The target was gluconokinase from a Xanthomonadales bacterium, an enzyme that phosphorylates gluconate.

Target sequence: MNGLAARAHDDAPVIVVMGVSGCGKSTLAKWLAVHFGLTLIEADDHHSAANRAHMAAGLALTDAMREPFVRSLCRAIGSERGGCVVAFSALRRTHRQRLRALGRPLLFLHLDIDRSRAEQQLRARRGHFMPASLVNSQFDALESADGEPDVQILPVDASASELARRAILRIEPFLQQRFDALGGAAP

The site comprised the helical stretch from Lys30 to Phe36, the adjoining loop and strand from Gly37 to Leu40, and a second, largely helical patch between Ser159 and Ile168. The binder was a helical miniprotein of 68 residues.

Starting design: MDREMPEMFRAAQRRNVPRHDIEEEDRAVLLRLLEELERALAAGDEEASERLVEELMGRWLRIRAARR

Folding the sequences together gives this model.
Amino acid sequence: MNGLAARAHDDAPVIVVMGVSGCGKSTLAKWLAVHFGLTLIEADDHHSAANRAHMAAGLALTDAMREPFVRSLCRAIGSERGGCVVAFSALRRTHRQRLRALGRPLLFLHLDIDRSRAEQQLRARRGHFMPASLVNSQFDALESADGEPDVQILPVDASASELARRAILRIEPFLQQRFDALGGAAP
Amino acid sequence: MDREMPEMFRAAQRRNVPRHDIEEEDRAVLLRLLEELERALAAGDEEASERLVEELMGRWLRIRAARR
Repeated sequence: MNGLAARAHDDAPVIVVMGVSGCGKSTLAKWLAVHFGLTLIEADDHHSAANRAHMAAGLALTDAMREPFVRSLCRAIGSERGGCVVAFSALRRTHRQRLRALGRPLLFLHLDIDRSRAEQQLRARRGHFMPASLVNSQFDALESADGEPDVQILPVDASASELARRAILRIEPFLQQRFDALGGAAP
Repeated sequence: MDREMPEMFRAAQRRNVPRHDIEEEDRAVLLRLLEELERALAAGDEEASERLVEELMGRWLRIRAARR
């Protein structure tokens, strides 16, 4: 048992790395999880086999097809006691609101990438293919986070290492606020 | 990967590995790899530093996933 695990479950932070396919969510989420000592949750692991096959065929999921996936993901985040980094597209405002409803300290990092760079990064995955219709549907599904104070934009315009450094700088004050609040409330 | 990132990674893992509830055999492997990374950084061996960061990251993530 480590000394930091004694904090209340409701105070354990959730950091969501969000954005369209091709923006680098999983890579950045791994760096952050290791850097901060947090559990990594990959949202794509919560899709059914049917949903995975549908997406592998280049077809966008409907809202009805997403619902069991969002429910499973929220359950996993809600049961995580020590805080987590979540790699999750989170393109819809309703999905972002579902995560907020868990009541945990929450920060979204939106990896903001343009279409051509997303397509380029997906094609660079040797033999990997994503049809233009699926890429377009992701950008079409992306609902602006304007006015959402827990969403910070991180432009994808640099190396993975530099993006990780920038993300760490955004996350440190958020985590420090949690430690400050906890340290000031001695029983 | 610029040279500051492996050093930041090493510092974070030195802080995190002893603090987490992981099996002693796994912790020993991680600490040994951290010693190797420290030596590679001191030697300015960028290729070894990058390789060790990738190995440490992969092992850490697998160990944490197995505990869930």

In the starting design, the binder's first and third helices both lay against target Trp31 and Val34. Its N-terminus reached the patch around Ser161, and its C-terminus ran beside Thr39 and Leu40. All structures and outcomes described here came from computer prediction, and none was measured in a laboratory. Each variant was made from, and compared with, the best design up to that point, called the working design. Mutations always refer to the binder.

## Variant 1: position 15

Leucine in place of Arg15 was predicted to impair binding. The arginine, in the first helix, had only grazed target His35, yet the variant could not be placed on the target with confidence. So faint a contact did not readily explain the result, although this position may suit a long polar side chain better than a hydrophobic one. The starting design was retained.

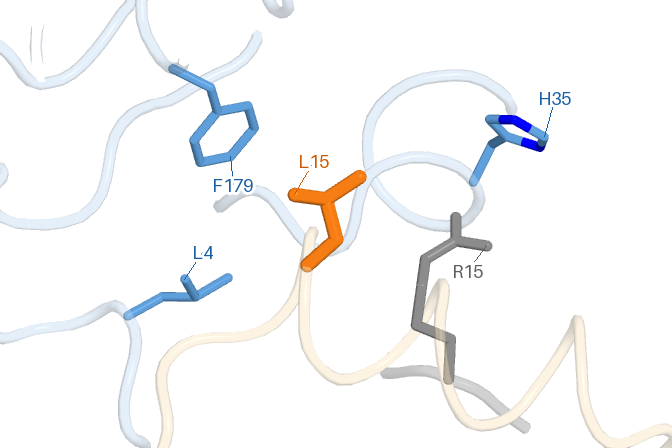
Leucine in place of Arg15, overlaid on the earlier pose near target Leu4, His35 and Phe179, with the old side chain gray, the new one orange and target residues blue. Here and below, any dashes link polar atoms that lie close in one sampled model; some don't hold up in repeat predictions, and the text doesn't count them.

## Variant 2: position 64

With methionine in place of Arg64, computed binding went up by a large margin. The arginine, late in the third helix, had formed a hydrogen bond to target Thr39, whereas methionine only brushed Gly37, Leu38 and Thr39. Binder Met5 also lost its packing against target Arg165. These contacts did not account for the gain, but a flexible, neutral chain may have been easier to fit here than a charged group that must shed water. This variant became the working design.

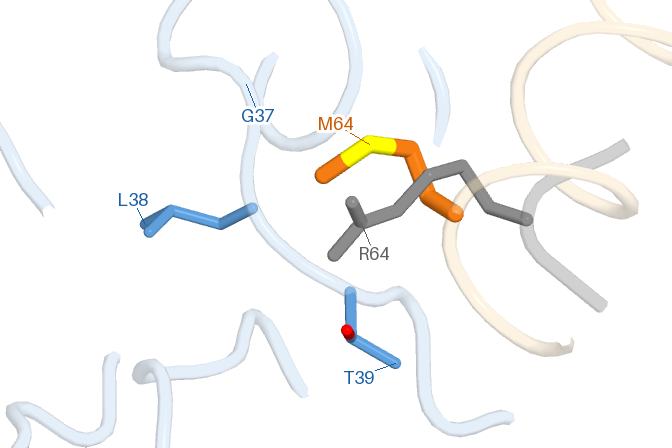
Methionine in place of Arg64, beside target Gly37, Leu38 and Thr39.

## Variant 3: position 2

The variant with proline in place of Asp2 was expected to be a weaker binder. In the working design, this N-terminal aspartate hydrogen-bonded to target Ser159 and Ser161 and to the backbone of Ala160, and it also rested against Ser161. Proline kept only the packing. A carboxylate is well suited to accepting hydrogen bonds at the start of a helix, as here, and their loss probably caused the decline. Asp2 was kept.

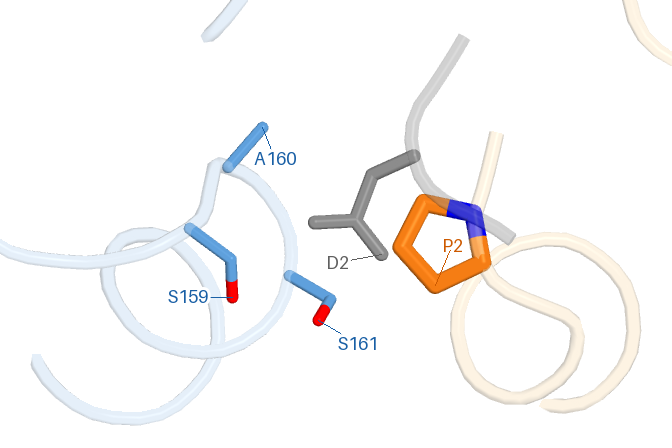
Proline in place of Asp2, with target Ser159, Ala160 and Ser161.

## Variant 4: position 2

Leucine in place of Asp2 was far inferior by the score. It had no persistent contact with the target, and the binder shifted. Binder Leu61 gained packing on target Ala33, but binder Met5, Phe9 and Gln13 lost theirs on Ser161, Trp31 and Val34, respectively. Together with the proline result, this suggested that the aspartate's hydrogen bonds helped hold the first helix in position. The mutation was discarded.

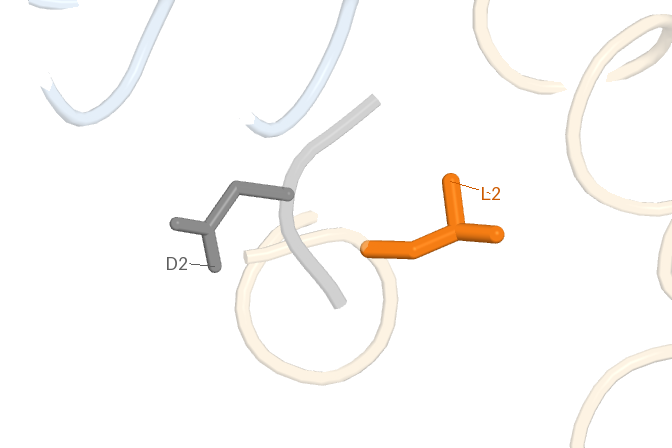
Leucine in place of Asp2, with the old binder overlaid on the new pose and no target residue near enough to be drawn.

## Variant 5: position 60

Computed binding fell sharply with valine in place of Trp60. The tryptophan had packed against target Val34 from the third helix, and without it no reliable binding arrangement emerged. Valine was probably too short to cover the same hydrophobic surface, and its branching near the backbone also suits helices poorly. Trp60 stayed.

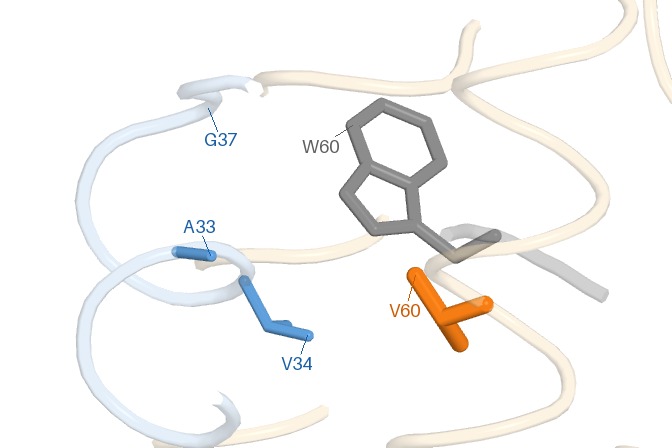
Valine in place of Trp60, near target Ala33, Val34 and Gly37.

## Variant 6: positions 12 and 64

Proline in place of Ala12, combined with valine in place of Met64, was predicted to impair binding severely. Ala12 had lightly touched target Val34 and His35, and Met64 had skimmed Gly37 through Thr39. The variant's position on the target was uncertain. Proline could have distorted the first helix, and valine lacks methionine's reach, but the two effects could not be separated. Neither mutation was kept.

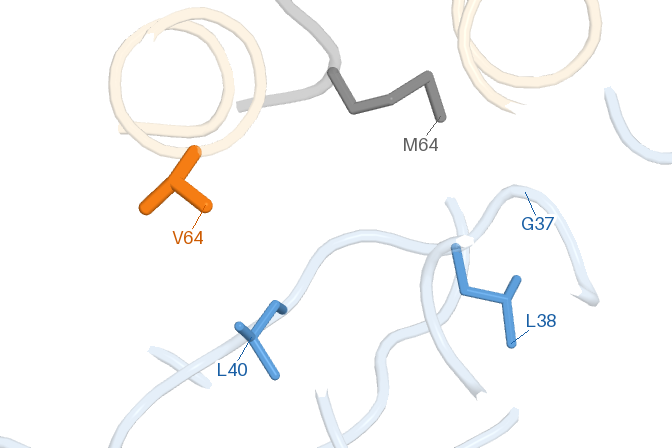
Valine in place of Met64, overlaid on the earlier pose beside target Gly37, Leu38 and Leu40.

## Variant 7: position 13

Methionine in place of Gln13 was predicted to improve binding. Both side chains packed on target Val34 from the first helix, and binder Asn16 gained a hydrogen bond to the backbone of His35. Methionine is similar in length to glutamine but lacks the polar amide, which plausibly made it a better neighbor for a valine. Met13 entered the working design.

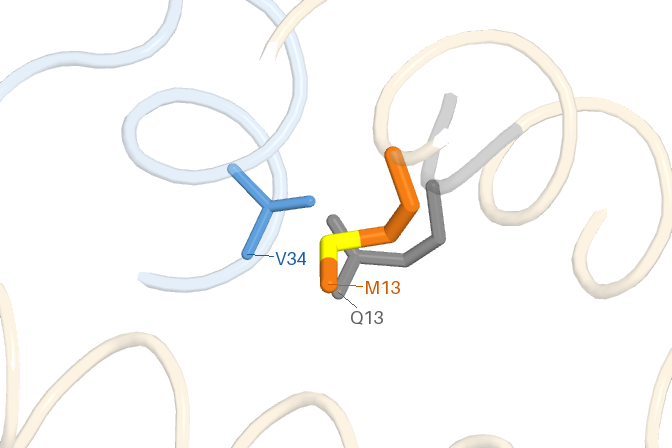
Methionine in place of Gln13, against target Val34.

## Variant 8: position 67

Alanine in place of Arg67 left computed binding essentially unchanged. Neither residue made a lasting contact with the target from this position in the C-terminal tail, which was consistent with the lack of effect. The working design kept its arginine.

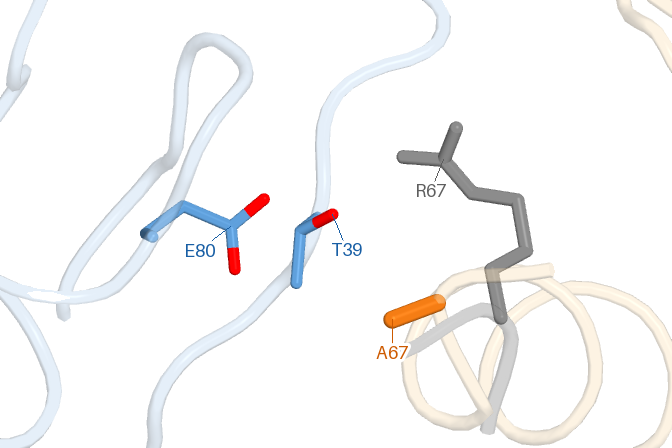
Alanine in place of Arg67, near target Thr39 and Glu80.

## Variant 9: positions 16 and 56

With tyrosine in place of Asn16 and isoleucine in place of Leu56, the variant was expected to be a much weaker binder. Asn16 had hydrogen-bonded to the backbone of target Val34 and His35. Tyrosine instead bonded to the backbone of His35 and Phe36 and packed on Phe36 and Gly37. Position 56, in the third helix, had no regular target contact in either form.

Binder Leu61 gained packing on target Val34, but the first helix lost the Glu4 salt bridge to target Arg165, the Ala12 contact with Val34 and the Arg15 hydrogen bond to the His35 backbone. The long tyrosine may have nudged this helix away, although an effect of isoleucine on the binder's fold could not be excluded. Both mutations were dropped.

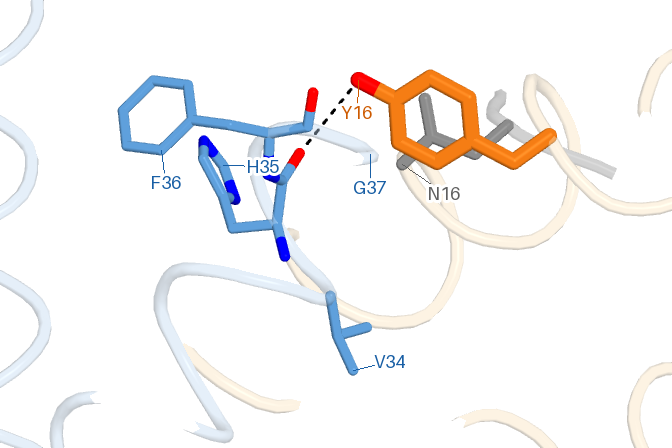
Tyrosine in place of Asn16, with target Val34, His35, Phe36 and Gly37.

## Variant 10: positions 13 and 15

Glutamate in place of Met13 together with histidine in place of Arg15 sent computed binding far down. Met13 had packed on target Val34, Arg15 had bonded to the His35 backbone, and the variant had no dependable pose. A charge beside Val34 would probably be unfavorable, and histidine might not reach as far as arginine, but either or both could have been responsible. The working design was unchanged.

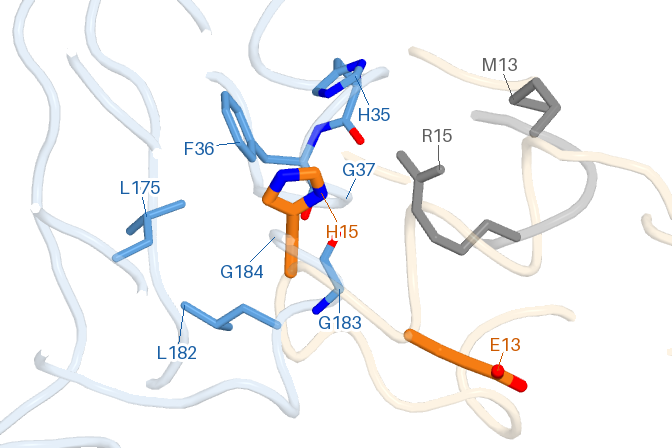
Glutamate in place of Met13 and histidine in place of Arg15, overlaid on the earlier pose with target residues including His35, Phe36 and Gly37.

## Variant 11: positions 16 and 21

Histidine in place of Asn16, paired with arginine in place of Asp21, was superior by the score. Histidine preserved asparagine's hydrogen bonds to the backbone of target Val34 and His35, added one to that of Gly37, and packed on Phe36 and Gly37. Loop position 21 did not engage the target before or after, although binder Arg68 gained a salt bridge to target Glu80.

A compact polar ring may have fitted the end of this target helix better than tyrosine had. However, the charge reversal at position 21 could also have contributed, and neither mutation was tested alone. Both were carried forward.

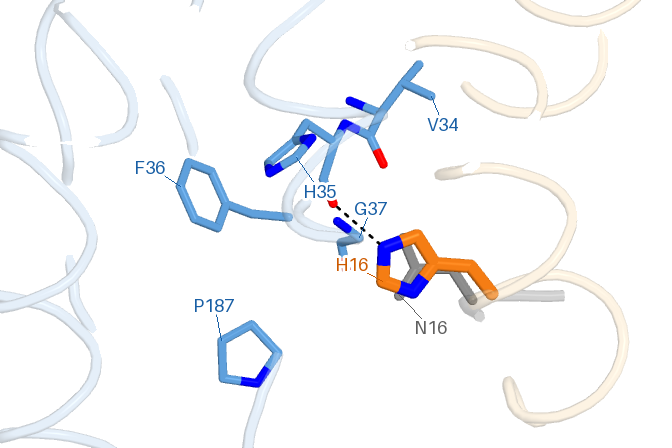
Histidine in place of Asn16, with target Val34 through Gly37 and Pro187.

## Variant 12: position 12

A large drop in computed binding followed from lysine in place of Ala12. Alanine had sat against both target Val34 and His35, whereas lysine contacted only His35. Binder Met5 lost its packing on target Ala160, Met13 left Val34, and Arg15 lost its bond to the His35 backbone. The first helix apparently approached too closely here to accommodate a long, charged side chain. Ala12 was retained.

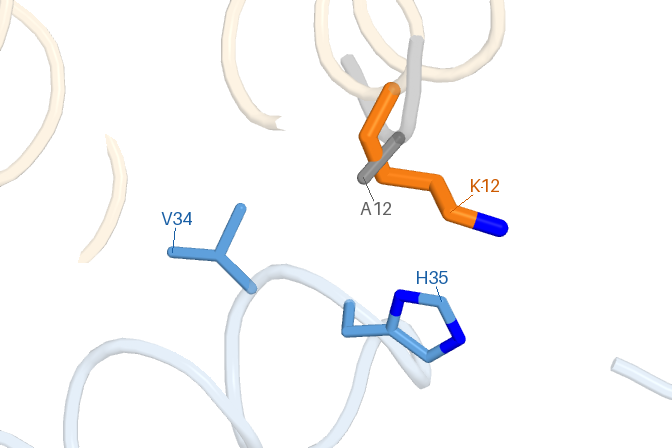
Lysine in place of Ala12, beside target Val34 and His35.

## Variant 13: position 8

Glutamine in place of Met8 was predicted to weaken binding greatly. The methionine, in the first helix, had lain against target Arg165, but glutamine found no stable partner. In the third helix, binder Met57 and Met64 also lost their packing on target Val34 and Leu38, respectively. Methionine can pack along the hydrocarbon part of an arginine, and a polar amide was presumably a poor substitute. The mutation was not adopted.

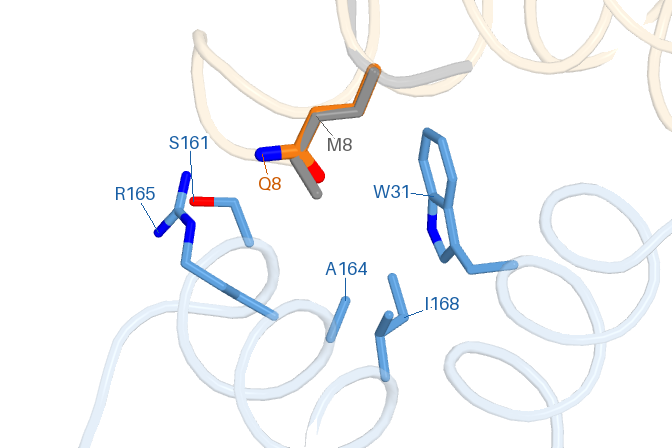
Glutamine in place of Met8, with target Trp31, Ser161, Ala164, Arg165 and Ile168.

## Variant 14: position 4

The variant carrying glycine in place of Glu4 was inferior by the score. Glutamate had formed a hydrogen bond to target Ser161 and a salt bridge to Arg165. Glycine made neither, and binder His16 lost its packing on target Phe36. Removal of the complementary charge was the likely cause, perhaps compounded by greater flexibility at the start of the first helix. Glu4 remained.

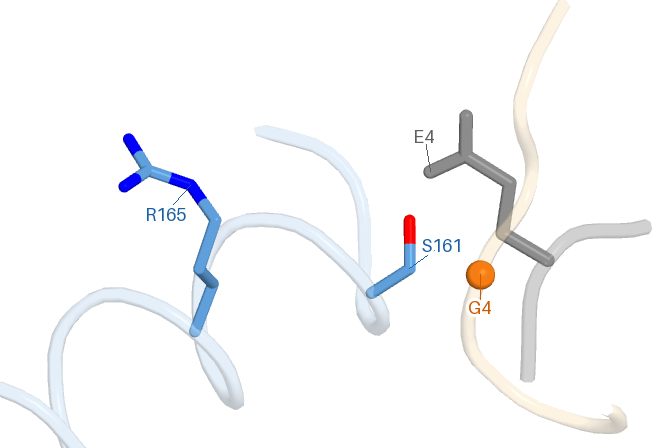
Glycine in place of Glu4, near target Ser161 and Arg165.

## Variant 15: position 58

With proline in place of Gly58, the design was expected to be a stronger binder. Neither residue was in sustained contact with the target. Binder Arg15 gained a hydrogen bond to target His35, while Met5 lost its packing on Ala164, Met13 its packing on Val34, and His16 its bond to the Val34 backbone. These changes offered no clear explanation. Proline usually disrupts helices, but here it may have bent or restrained the third helix favorably. The variant became the working design.

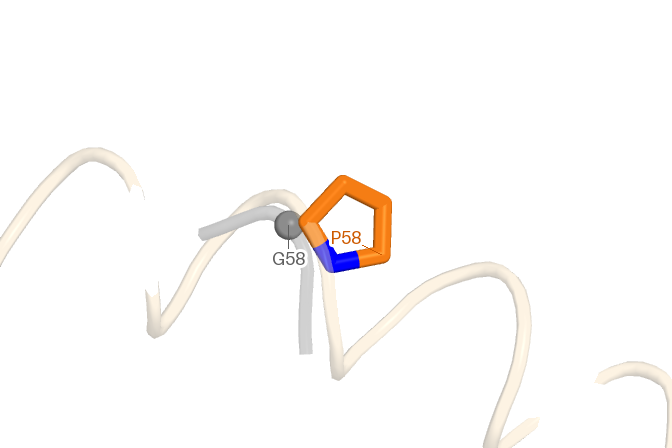
Proline in place of Gly58, with no target residue close enough to be shown.

## Variant 16: position 66

Serine in place of Ala66 made no appreciable difference to predicted binding. This position at the end of the third helix stayed clear of the target with either residue, so the added hydroxyl had no evident partner there. Ala66 was kept.

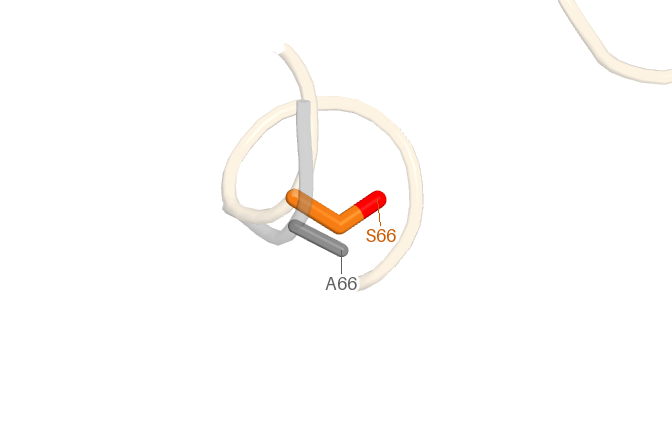
Serine in place of Ala66, with no target residue within drawing distance.

## Variant 17: position 61

Computed binding went down with phenylalanine in place of Leu61. Leucine had packed on target Lys30 and Leu40, and phenylalanine extended these contacts to Ala33 and Val34. Binder His16 regained its bond to the Val34 backbone, but binder Val53 and Trp60 lost their packing on target Trp31 and Val34, respectively. The larger ring probably gained its contacts at the expense of its neighbors in the third helix. Leu61 was retained.

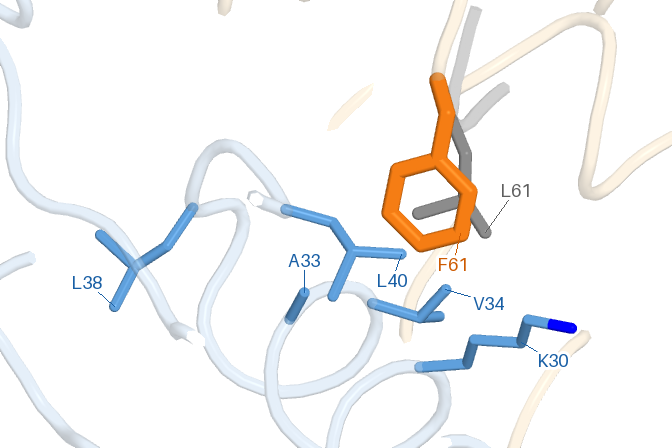
Phenylalanine in place of Leu61, among target Lys30, Ala33, Val34, Leu38 and Leu40.

## Final design

The best design overall was variant 15, which contained Met13, His16, Arg21, Pro58 and Met64. It was expected to be a much stronger binder than the starting design, and its interface was predicted with confidence.

Final sequence: MDREMPEMFRAAMRRHVPRHRIEEEDRAVLLRLLEELERALAAGDEEASERLVEELMPRWLRIMAARR

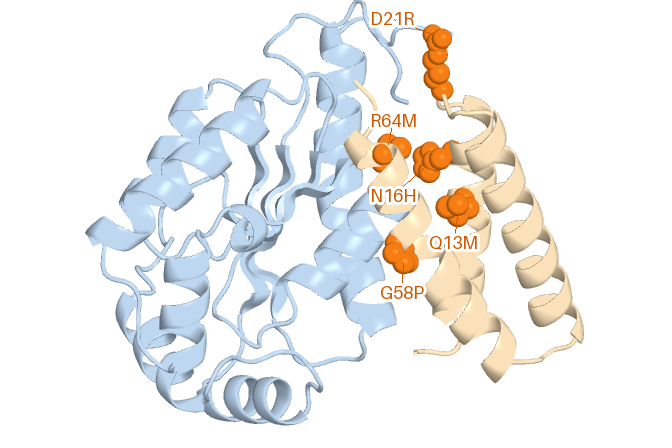
The final complex, with the target pale blue, the binder pale orange and the side chains that differ from the start shown as orange spheres.

## What the predictions favored

The predictions favored a hydrophobic center over target Trp31 and Val34, supplied by binder Met1, Met5, Phe9, Ala12, Val53, Met57 and Trp60. Fit appeared to matter as well as hydrophobicity, with small alanine preferred at position 12, large tryptophan at 60, and leucine at 61 against target Lys30 and Leu40. Methionine was preferred to glutamine at positions 8 and 13, although neither methionine held a steady target contact in the final model, and to arginine at 64, beside target Leu38.

Polar contacts flanked this center. At one end, the predictions favored acidic residues, with binder Asp2 bonding to target Ser159 and Ser161 and Glu4 pairing with Arg165. At the other, binder Arg15, His16 and His20 bonded to target His35 and Gly37, largely through the target's backbone. His16 was supported only in combination with Arg21, and the benefit of Pro58 seemed indirect.

The changes to avoid were removing the N-terminal acids, replacing Arg15, placing a long charged chain at position 12, making position 8 polar, shrinking Trp60 and enlarging Leu61. The substitutions tried at positions 66 and 67 mattered little, and additional contacts did not by themselves mean better predicted binding.